A nanobody against a bacterial PaaB family protein

The nanobody covered a patch of a bacterial phenylacetic acid degradation protein of the PaaB family, made up of one face of a helix, the loop leading into it and some neighbouring strand. The structures and binding outcomes described here were all computed, not measured.

Target sequence: MATGQLYEVFARRTRDEALGHVGTVNATSIDFARVYARTTYDEENWIEMVVVKRVAMVPVIELEPLVEFKEAD

Starting nanobody: QVQLVESGGGLVQAGGSLRLSCAASGRTSSIKPVGWFRQAPGKEREIVGAIFRSDGSTYYADSVRGRVTISRDYAQNTVYLQMNSLKPEDTAVYYCAAEEIVGYDSDGIEILKEYWGQGTQVTVSS

In silico complex, binder last:
Amino acid sequence: MATGQLYEVFARRTRDEALGHVGTVNATSIDFARVYARTTYDEENWIEMVVVKRVAMVPVIELEPLVEFKEAD
Amino acid sequence: QVQLVESGGGLVQAGGSLRLSCAASGRTSSIKPVGWFRQAPGKEREIVGAIFRSDGSTYYADSVRGRVTISRDYAQNTVYLQMNSLKPEDTAVYYCAAEEIVGYDSDGIEILKEYWGQGTQVTVSS
Repeated sequence: MATGQLYEVFARRTRDEALGHVGTVNATSIDFARVYARTTYDEENWIEMVVVKRVAMVPVIELEPLVEFKEAD
Repeated sequence: QVQLVESGGGLVQAGGSLRLSCAASGRTSSIKPVGWFRQAPGKEREIVGAIFRSDGSTYYADSVRGRVTISRDYAQNTVYLQMNSLKPEDTAVYYCAAEEIVGYDSDGIEILKEYWGQGTQVTVSS
């Protein structure tokens, strides 16, 4: 049974711009991630759109936590 | 809990039409989309289109836009892929697939389960 993973969506409208972050989708597989990305962020005429698993993104500088809600380990 | 069964595949001449069916059984009320995918020999699997349960909206890949229609029959719990003006390039195994919301984690993110049919062969002769 596959569980959902977060995918970050990057896209651009023209060849002269870099891929920019347009949003996040949750899907069990790359196949559905591609479907959700195309349908959720469909108001622009994208010439390129890619998805990447959030877990494949390696931190270089980590964001400091502002608030911790978890009470037990 | 959800089973998907495709049917309707076969051999058809170029220019012809074919309707594929994806019958769903089991607990279908939590299904988000039903998508149609295809895979030709030696190629990666690609989306054909999808229909969303919430509002019935549809999505179609550019390669098939204008030639396919996805629809739903509520009484039969079935999603259809109507393909017209078929070309030899449409030859592939066609799959239906669905995602079900089965719960939510502690962060409120949907816990999803994915279901795939076994596939049905479509062959378009020139």

The target's helix presented Phe32, Val35, Tyr36 and Thr39, flanked by the charged Asp31 and Arg38, while Asn26 to Ser29 formed a mostly polar approach to it. Numbering is sequential along each chain, not by an antibody scheme. Every change was made to the nanobody, whose binding loops are called CDR1 to CDR3, and each step was compared with the running best, initially the starting design.

Step 1. Ile109 to Val and Leu112 to Gly, both in CDR3, lowered predicted affinity. Ile109 had rested against the target's Leu6, and Leu112 against its Gly4, Asn26, Ala27 and Thr28. The variant could not be placed reliably, but both changes removed nonpolar bulk, which probably left this edge less well covered.

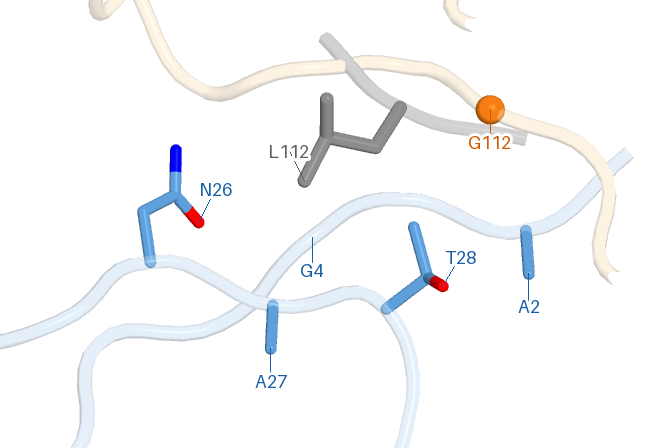
Leu112 to Gly near the target's Gly4, Asn26, Ala27 and Thr28, with the old side chain gray, the new residue orange and the target blue. These views use one predicted model apiece and draw its polar contacts as dashes; some don't hold up in repeat predictions, and the text doesn't count them.

Step 2. With Pro33 to Arg in CDR1 and Ala98 to Glu in CDR3, predicted affinity was lower. Pro33 had lain against the target's Phe32 and Tyr36, and Ala98 had grazed that phenylalanine. No dependable model emerged, though burying charges beside these rings could be costly.

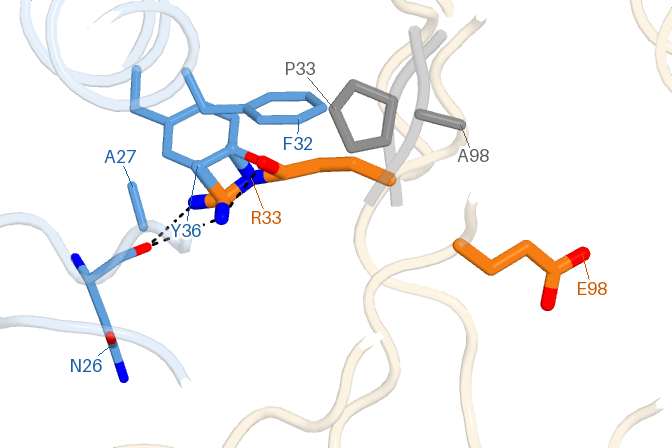
Pro33 to Arg and Ala98 to Glu, with the target's Phe32 and Tyr36.

Step 3. Three CDR3 changes, Tyr104 to Gly, Leu112 to Ile and Glu114 to Trp, gave lower predicted affinity. Tyr104 had no lasting contact, but Glu114 had hydrogen-bonded to the target's Thr28 and Ser29. Tryptophan cannot accept such bonds as a carboxylate does, although the uncertain structure left the cause open.

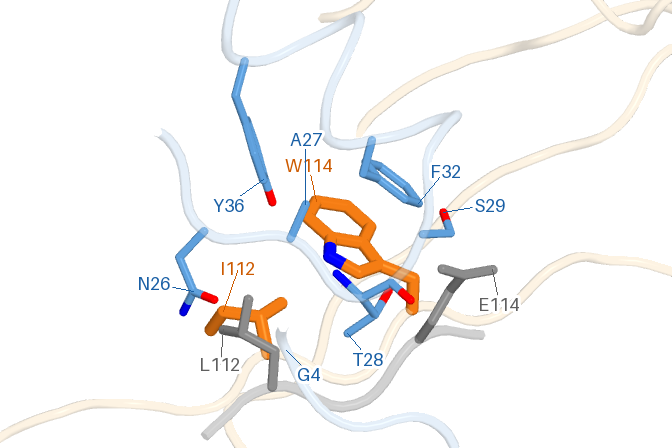
Glu114 to Trp and Leu112 to Ile, laid onto the earlier pose near the target's Asn26 to Ser29.

Step 4. Lys32 to Ile and Pro33 to Met, in CDR1, left predicted affinity about unchanged, and the starting design stayed the running best. Lys32 had only brushed the target's Asn26 and Tyr36. Methionine may have preserved proline's nonpolar contact with the target's rings, but its placement was unresolved.

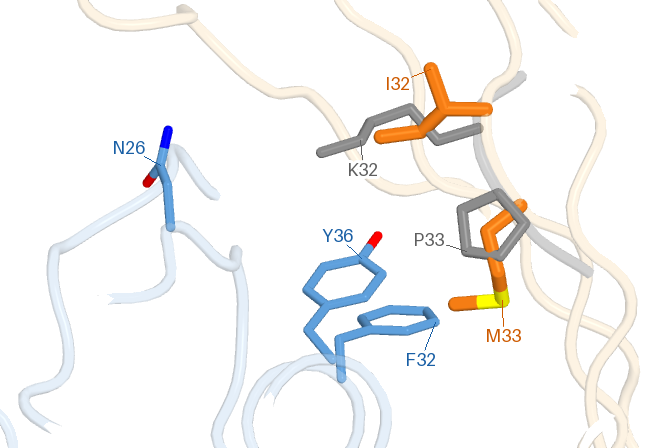
Pro33 to Met and Lys32 to Ile, with the target's Asn26, Phe32 and Tyr36.

Step 5. Pro33 to Leu, together with Ser54 to Arg and Tyr59 to Phe in CDR2, raised predicted affinity, and all three were carried forward. Leu33 kept the contacts with the target's Phe32 and Tyr36, while position 54 stayed off the interface. Phe59 gave up tyrosine's hydrogen bond to the target's Arg38 but still touched Arg38 and Thr39 and now reached Val35. A better nonpolar fit along the helix may have outweighed the lost bond.

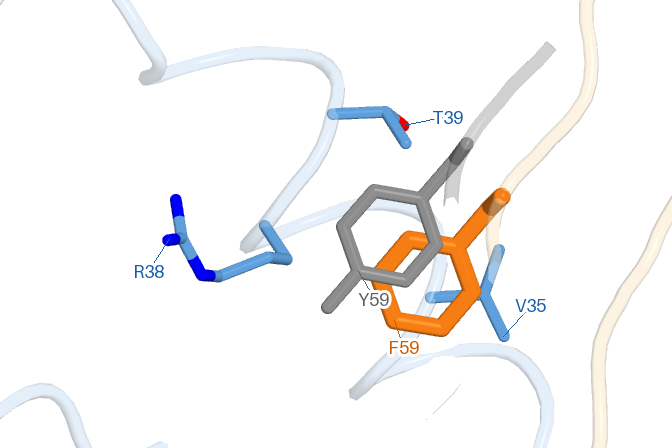
Tyr59 to Phe, with the target's Val35, Arg38 and Thr39.

Step 6. Phe52 to Ile in CDR2 and Val102 to Lys in CDR3 made predicted affinity much higher, giving a new running best. Ile52 retained the target's Tyr36 and Thr39 but released Val35, which the nanobody's Leu33 now reached. The nanobody's Ser57 also met Thr39, and its Phe59 met the target's Arg34. Position 102 had no consistent contact before or after. The smaller residue at 52 may have let its neighbours settle against the helix, though it was not tested alone.

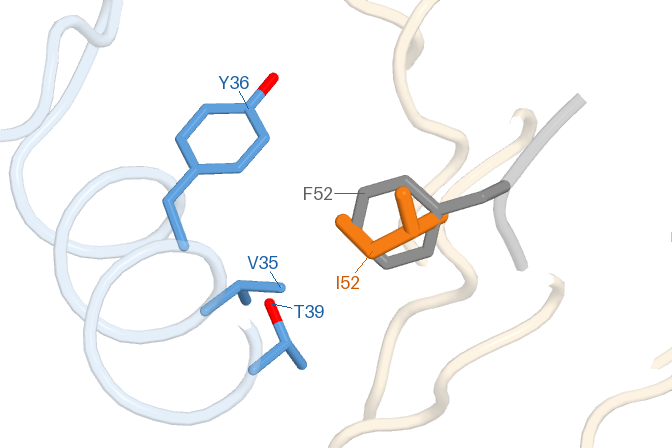
Phe52 to Ile, with the target's Val35, Tyr36 and Thr39.

Step 7. After Lys32 to Phe and Glu99 to Tyr, predicted affinity was much lower. Lys32 had leaned on the target's Tyr36. Glu99, in CDR3, had hydrogen-bonded to that tyrosine and to both the backbone and side chain of the target's Thr28. The new arrangement was uncertain, but a bulky ring was unlikely to reproduce this network.

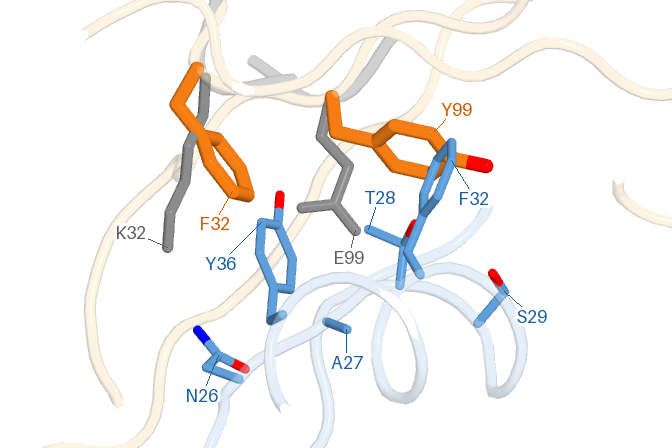
Glu99 to Tyr and Lys32 to Phe, laid onto the earlier pose near the target's Thr28, Phe32 and Tyr36.

Step 8. Ala98 to Asn and Ile109 to Val lowered predicted affinity sharply. Position 98 still just grazed the target's Phe32. Ile109 had lain against the target's Leu6 in the running best, whereas the shorter valine only skimmed Leu6 and Asn26. The nanobody's Phe59 also lost the target's Arg34. These modest shifts did not fully explain so large a drop.

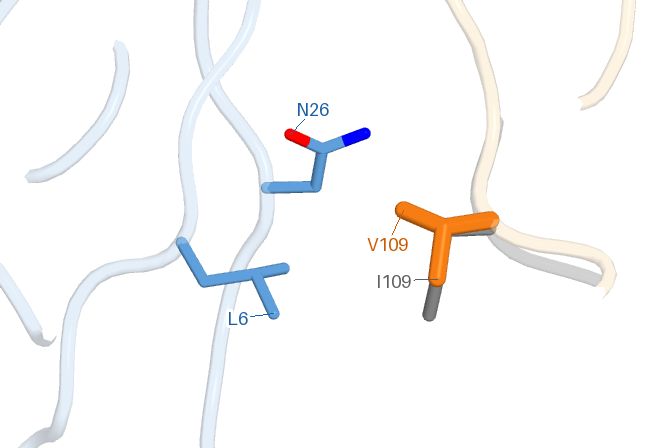
Ile109 to Val, with the target's Leu6 and Asn26.

Step 9. Leu33 to Thr and Phe59 to Pro gave a much lower predicted affinity. Thr33 gained a hydrogen bond to the target's Tyr36 but lost Val35. Pro59 touched only the target's Thr39, abandoning Arg34, Val35 and Arg38, and the nanobody's Arg65 came close to the like-charged Arg38. The new bond apparently could not offset thinner packing and possible repulsion.

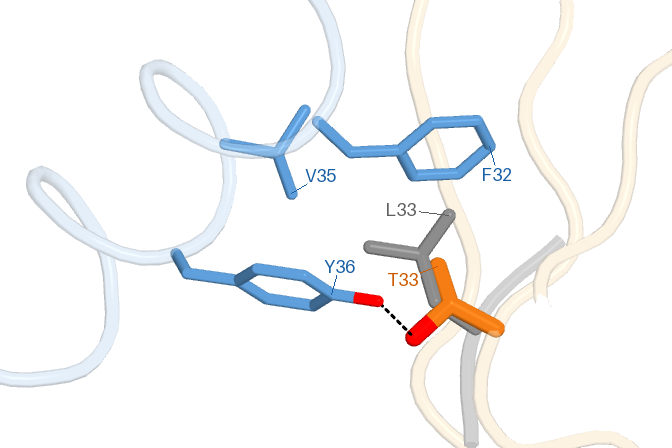
Leu33 to Thr, with the target's Phe32, Val35 and Tyr36.

Step 10. Leu33 to Tyr paired with Ile52 to Val also left predicted affinity far lower. The old side chains had met the target's Tyr36 and between them covered Phe32, Val35 and Thr39. Tyrosine may have crowded the helix, or valine fallen short of it, but there was no trustworthy structure to settle this.

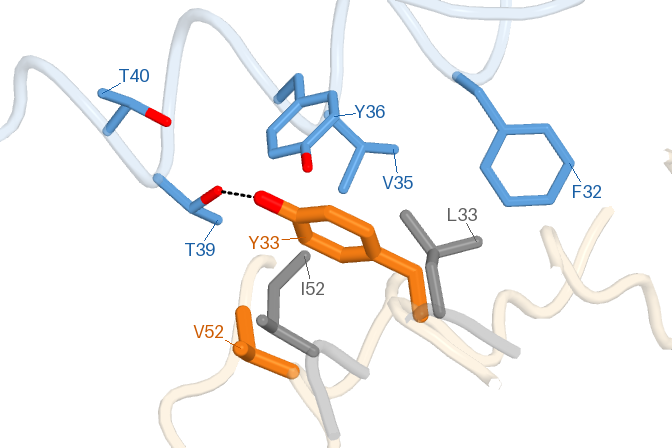
Leu33 to Tyr and Ile52 to Val, with the target's Phe32, Val35, Tyr36 and Thr39.

Step 11. With Ser57 to Asn, Phe59 to Tyr and Glu99 to Lys, predicted affinity was much lower. Asn57 left the target's Thr39 and scarcely reached Asp42, while Tyr59 kept only Arg38. Lys99 bonded to the backbone of the target's Asn26, but the bonds to Thr28 and Tyr36 vanished, plausibly because lysine cannot accept hydrogen bonds. A regained salt bridge from the framework's Arg45 to the target's Asp31 evidently did not compensate.

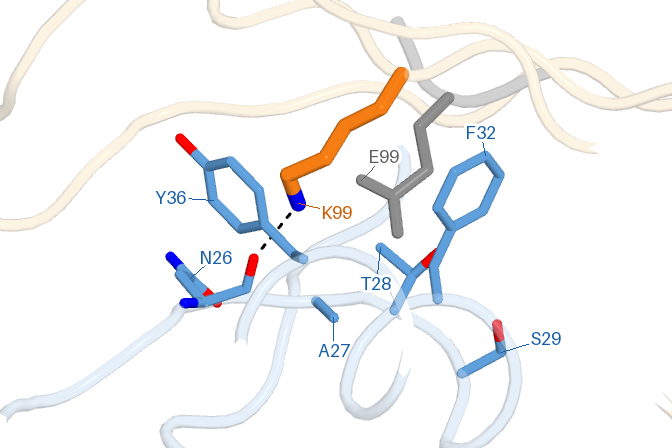
Glu99 to Lys, with the target's Asn26, Thr28, Phe32 and Tyr36.

Step 12. Ser57 to Lys and Ala98 to Ser produced higher predicted affinity, and both joined the running best. Serine at 57 had simply touched the target's Thr39. The longer, positive lysine kept that contact, hydrogen-bonded to the Thr39 backbone and formed a salt bridge with the target's Asp42. Ser98 brushed the target's Phe32 as alanine had, so lysine was the likelier, though unproven, source of the gain.

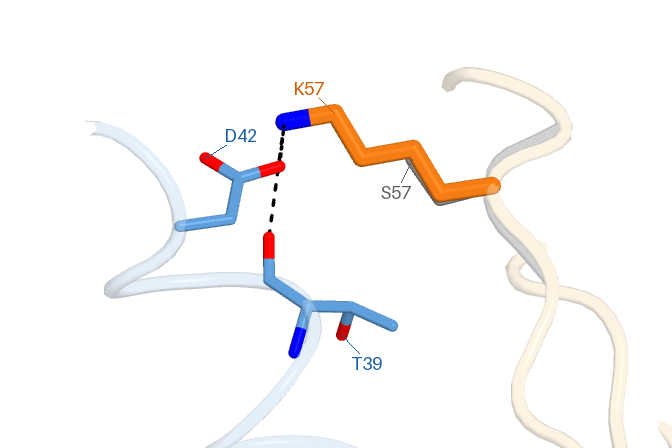
Ser57 to Lys, with the target's Thr39 and Asp42.

Step 13. Glu99 to Tyr, Leu112 to Gln and Glu114 to Met brought predicted affinity down steeply. All three original residues had contacted the target's Thr28, the glutamates through hydrogen bonds. No binding arrangement was well supported, but losing the carboxylates while making position 112 polar probably undermined the hold on that loop.

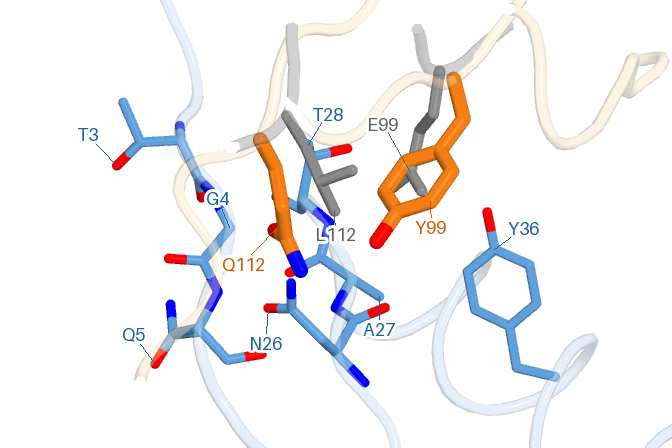
Glu99 to Tyr and Leu112 to Gln, laid onto the earlier pose near the target's Asn26, Ala27, Thr28 and Tyr36.

Step 14. Glu99 to Phe and Glu114 to Tyr resulted in far lower predicted affinity. Rings replaced the glutamates that had bonded to the target's Thr28, and the complex could not be modelled with confidence. Since Leu112 was unchanged, the result suggested that its nonpolar contact could not make up for them.

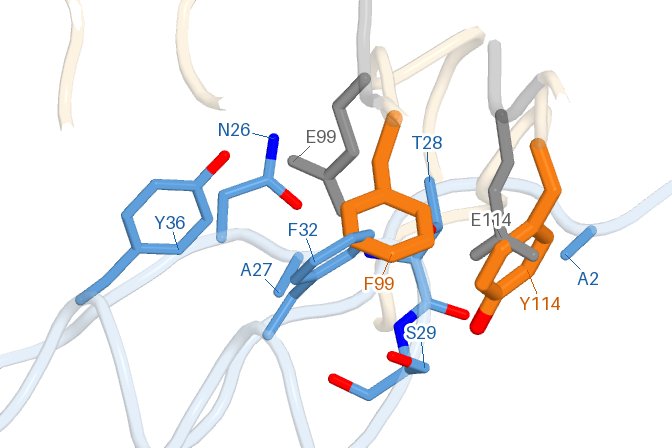
Glu99 to Phe and Glu114 to Tyr, laid onto the earlier pose near the target's Thr28, Phe32 and Tyr36.

Step 15. For Glu99 to Leu, Leu112 to Tyr and Glu114 to Trp, predicted affinity was much lower. The nanobody bound differently in the model, with all three positions leaving the target's Thr28. Leu99 met the target's Tyr36 and Thr39, Tyr112 bonded to Thr40, and Trp114 lay on Phe32, Val35 and Tyr36, bonding to the last. These new contacts seemed a poor exchange for the hold on the loop.

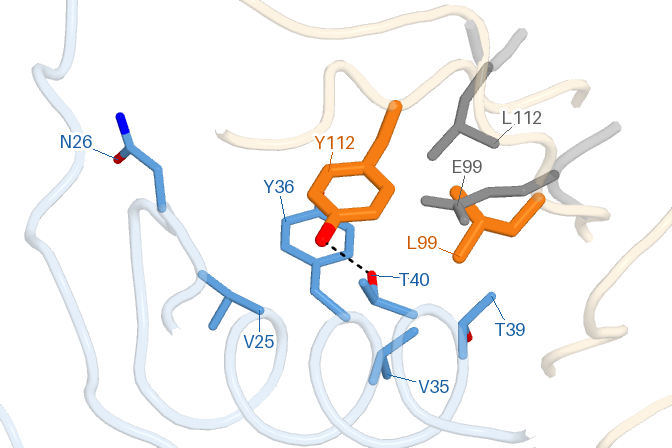
Glu99 to Leu and Leu112 to Tyr near the target's Tyr36, Thr39 and Thr40, with the old binder laid onto the new pose.

Step 16. Ile52 to Asn and Glu110 to Asn lowered predicted affinity greatly. Glu110, in CDR3, had bonded to the target's Asn26 through its backbone, which asparagine could in principle still do. A polar amide where Ile52 had met the target's Tyr36 and Thr39 was the likelier problem, though the model was too doubtful to confirm it.

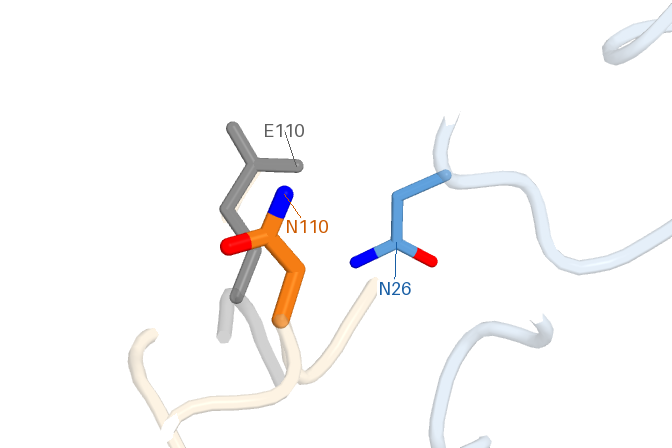
Glu110 to Asn, with the target's Asn26.

Step 17. Glu99 to Met with Leu112 to Val gave much lower predicted affinity. Methionine approximates glutamate's length but would be a poor hydrogen-bond partner for the target's Thr28 and Tyr36. Valine has less reach than leucine toward the target's Asn26 and Ala27. Either could have mattered, and the variant's position remained uncertain.

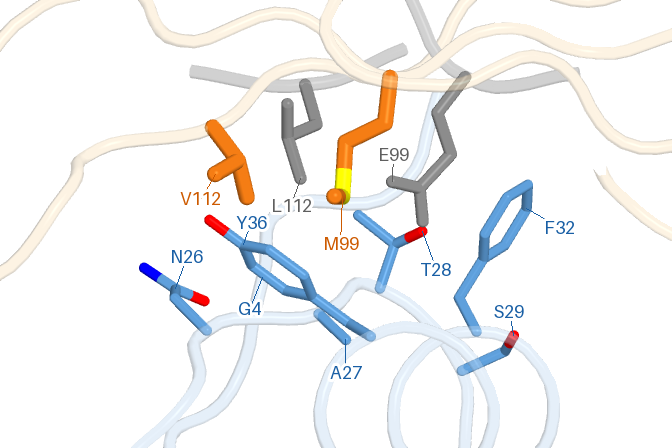
Glu99 to Met and Leu112 to Val, with the target's Asn26, Ala27, Thr28 and Tyr36.

Step 18. Following Lys57 to Arg, Ala97 to Tyr and Glu114 to Thr, predicted affinity was far lower. Arg57 preserved lysine's bonds to the target's Thr39 and Asp42, pointing to trouble elsewhere. Thr114 lost the bond to the target's Thr28 and touched Phe32 instead. Tyr97, in CDR3, still met that ring, but the nanobody's Leu33 lost both it and the target's Val35, perhaps displaced by the added bulk.

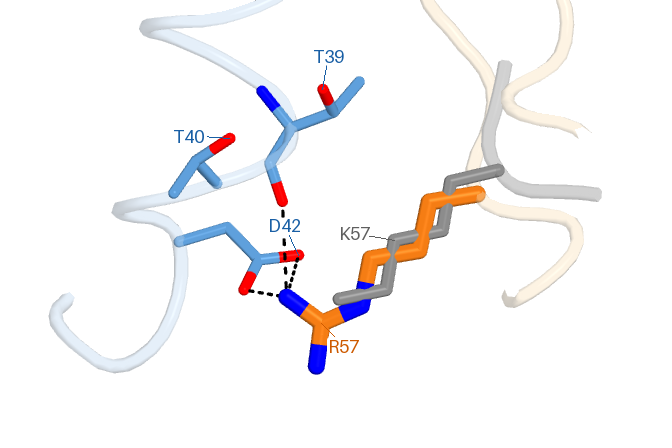
Lys57 to Arg, with the target's Thr39, Thr40 and Asp42.

Step 19. Thr58 to Ala, Phe59 to Met and Glu99 to Leu made predicted affinity much lower. The modelled nanobody shifted to a different pose. Position 58 lost its faint contact with the target's Thr39, and Met59 kept Arg34 and Arg38 but not Val35. Leu99 lay against the target's Tyr36 and Thr39 without hydrogen bonds, suggesting again that glutamate had helped set the orientation.

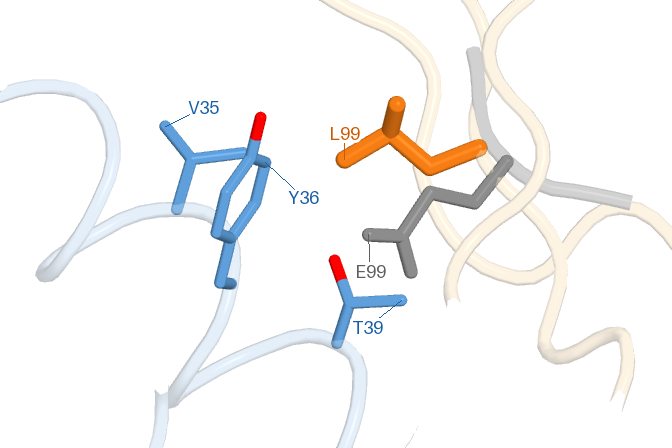
Glu99 to Leu near the target's Val35, Tyr36 and Thr39, with the old binder laid onto the new pose.

The best design overall came from step 12, with a confidently modelled interface and much higher predicted affinity than the start. It carried Pro33 to Leu, Phe52 to Ile, Ser54 to Arg, Ser57 to Lys, Tyr59 to Phe, Ala98 to Ser and Val102 to Lys.

Final nanobody: QVQLVESGGGLVQAGGSLRLSCAASGRTSSIKLVGWFRQAPGKEREIVGAIIRRDGKTFYADSVRGRVTISRDYAQNTVYLQMNSLKPEDTAVYYCASEEIKGYDSDGIEILKEYWGQGTQVTVSS

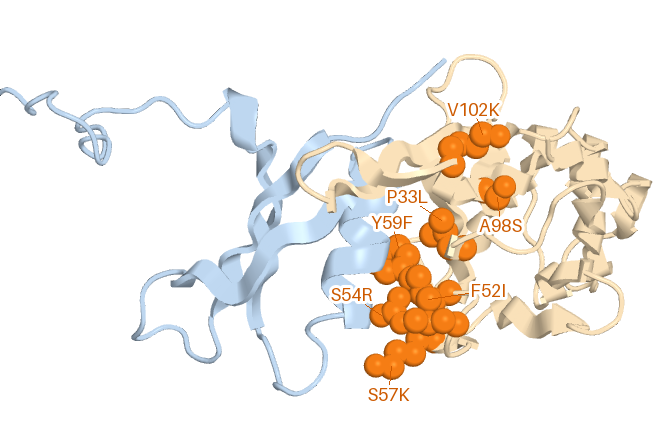
The whole final complex, with the target pale blue, the nanobody pale orange and side chains that differ from the start as orange spheres.

Because changes always came in groups, the preferences of single positions remained inferences. Along the target's helix, the predictions favored closely fitted nonpolar side chains on the nanobody: leucine at 33 against Phe32, Val35 and Tyr36, isoleucine at 52 against Tyr36 and Thr39, and phenylalanine at 59 against Arg34, Val35 and Arg38. They also favored a long, positive residue at 57, with lysine reaching the target's Asp42.

Around the target's Thr28, the predictions favored hydrogen-bond acceptors, namely the nanobody's Glu99 and Glu114, with Leu112 and Ile109 supplying nonpolar cover nearby. Every variant that replaced any of these four had lower predicted affinity. The predictions argued against trading those glutamates for aromatic or nonpolar residues, shortening 109 or 112, putting polar side chains at 33 or 52, and adding bulk at 97 or 98 beside the target's Phe32.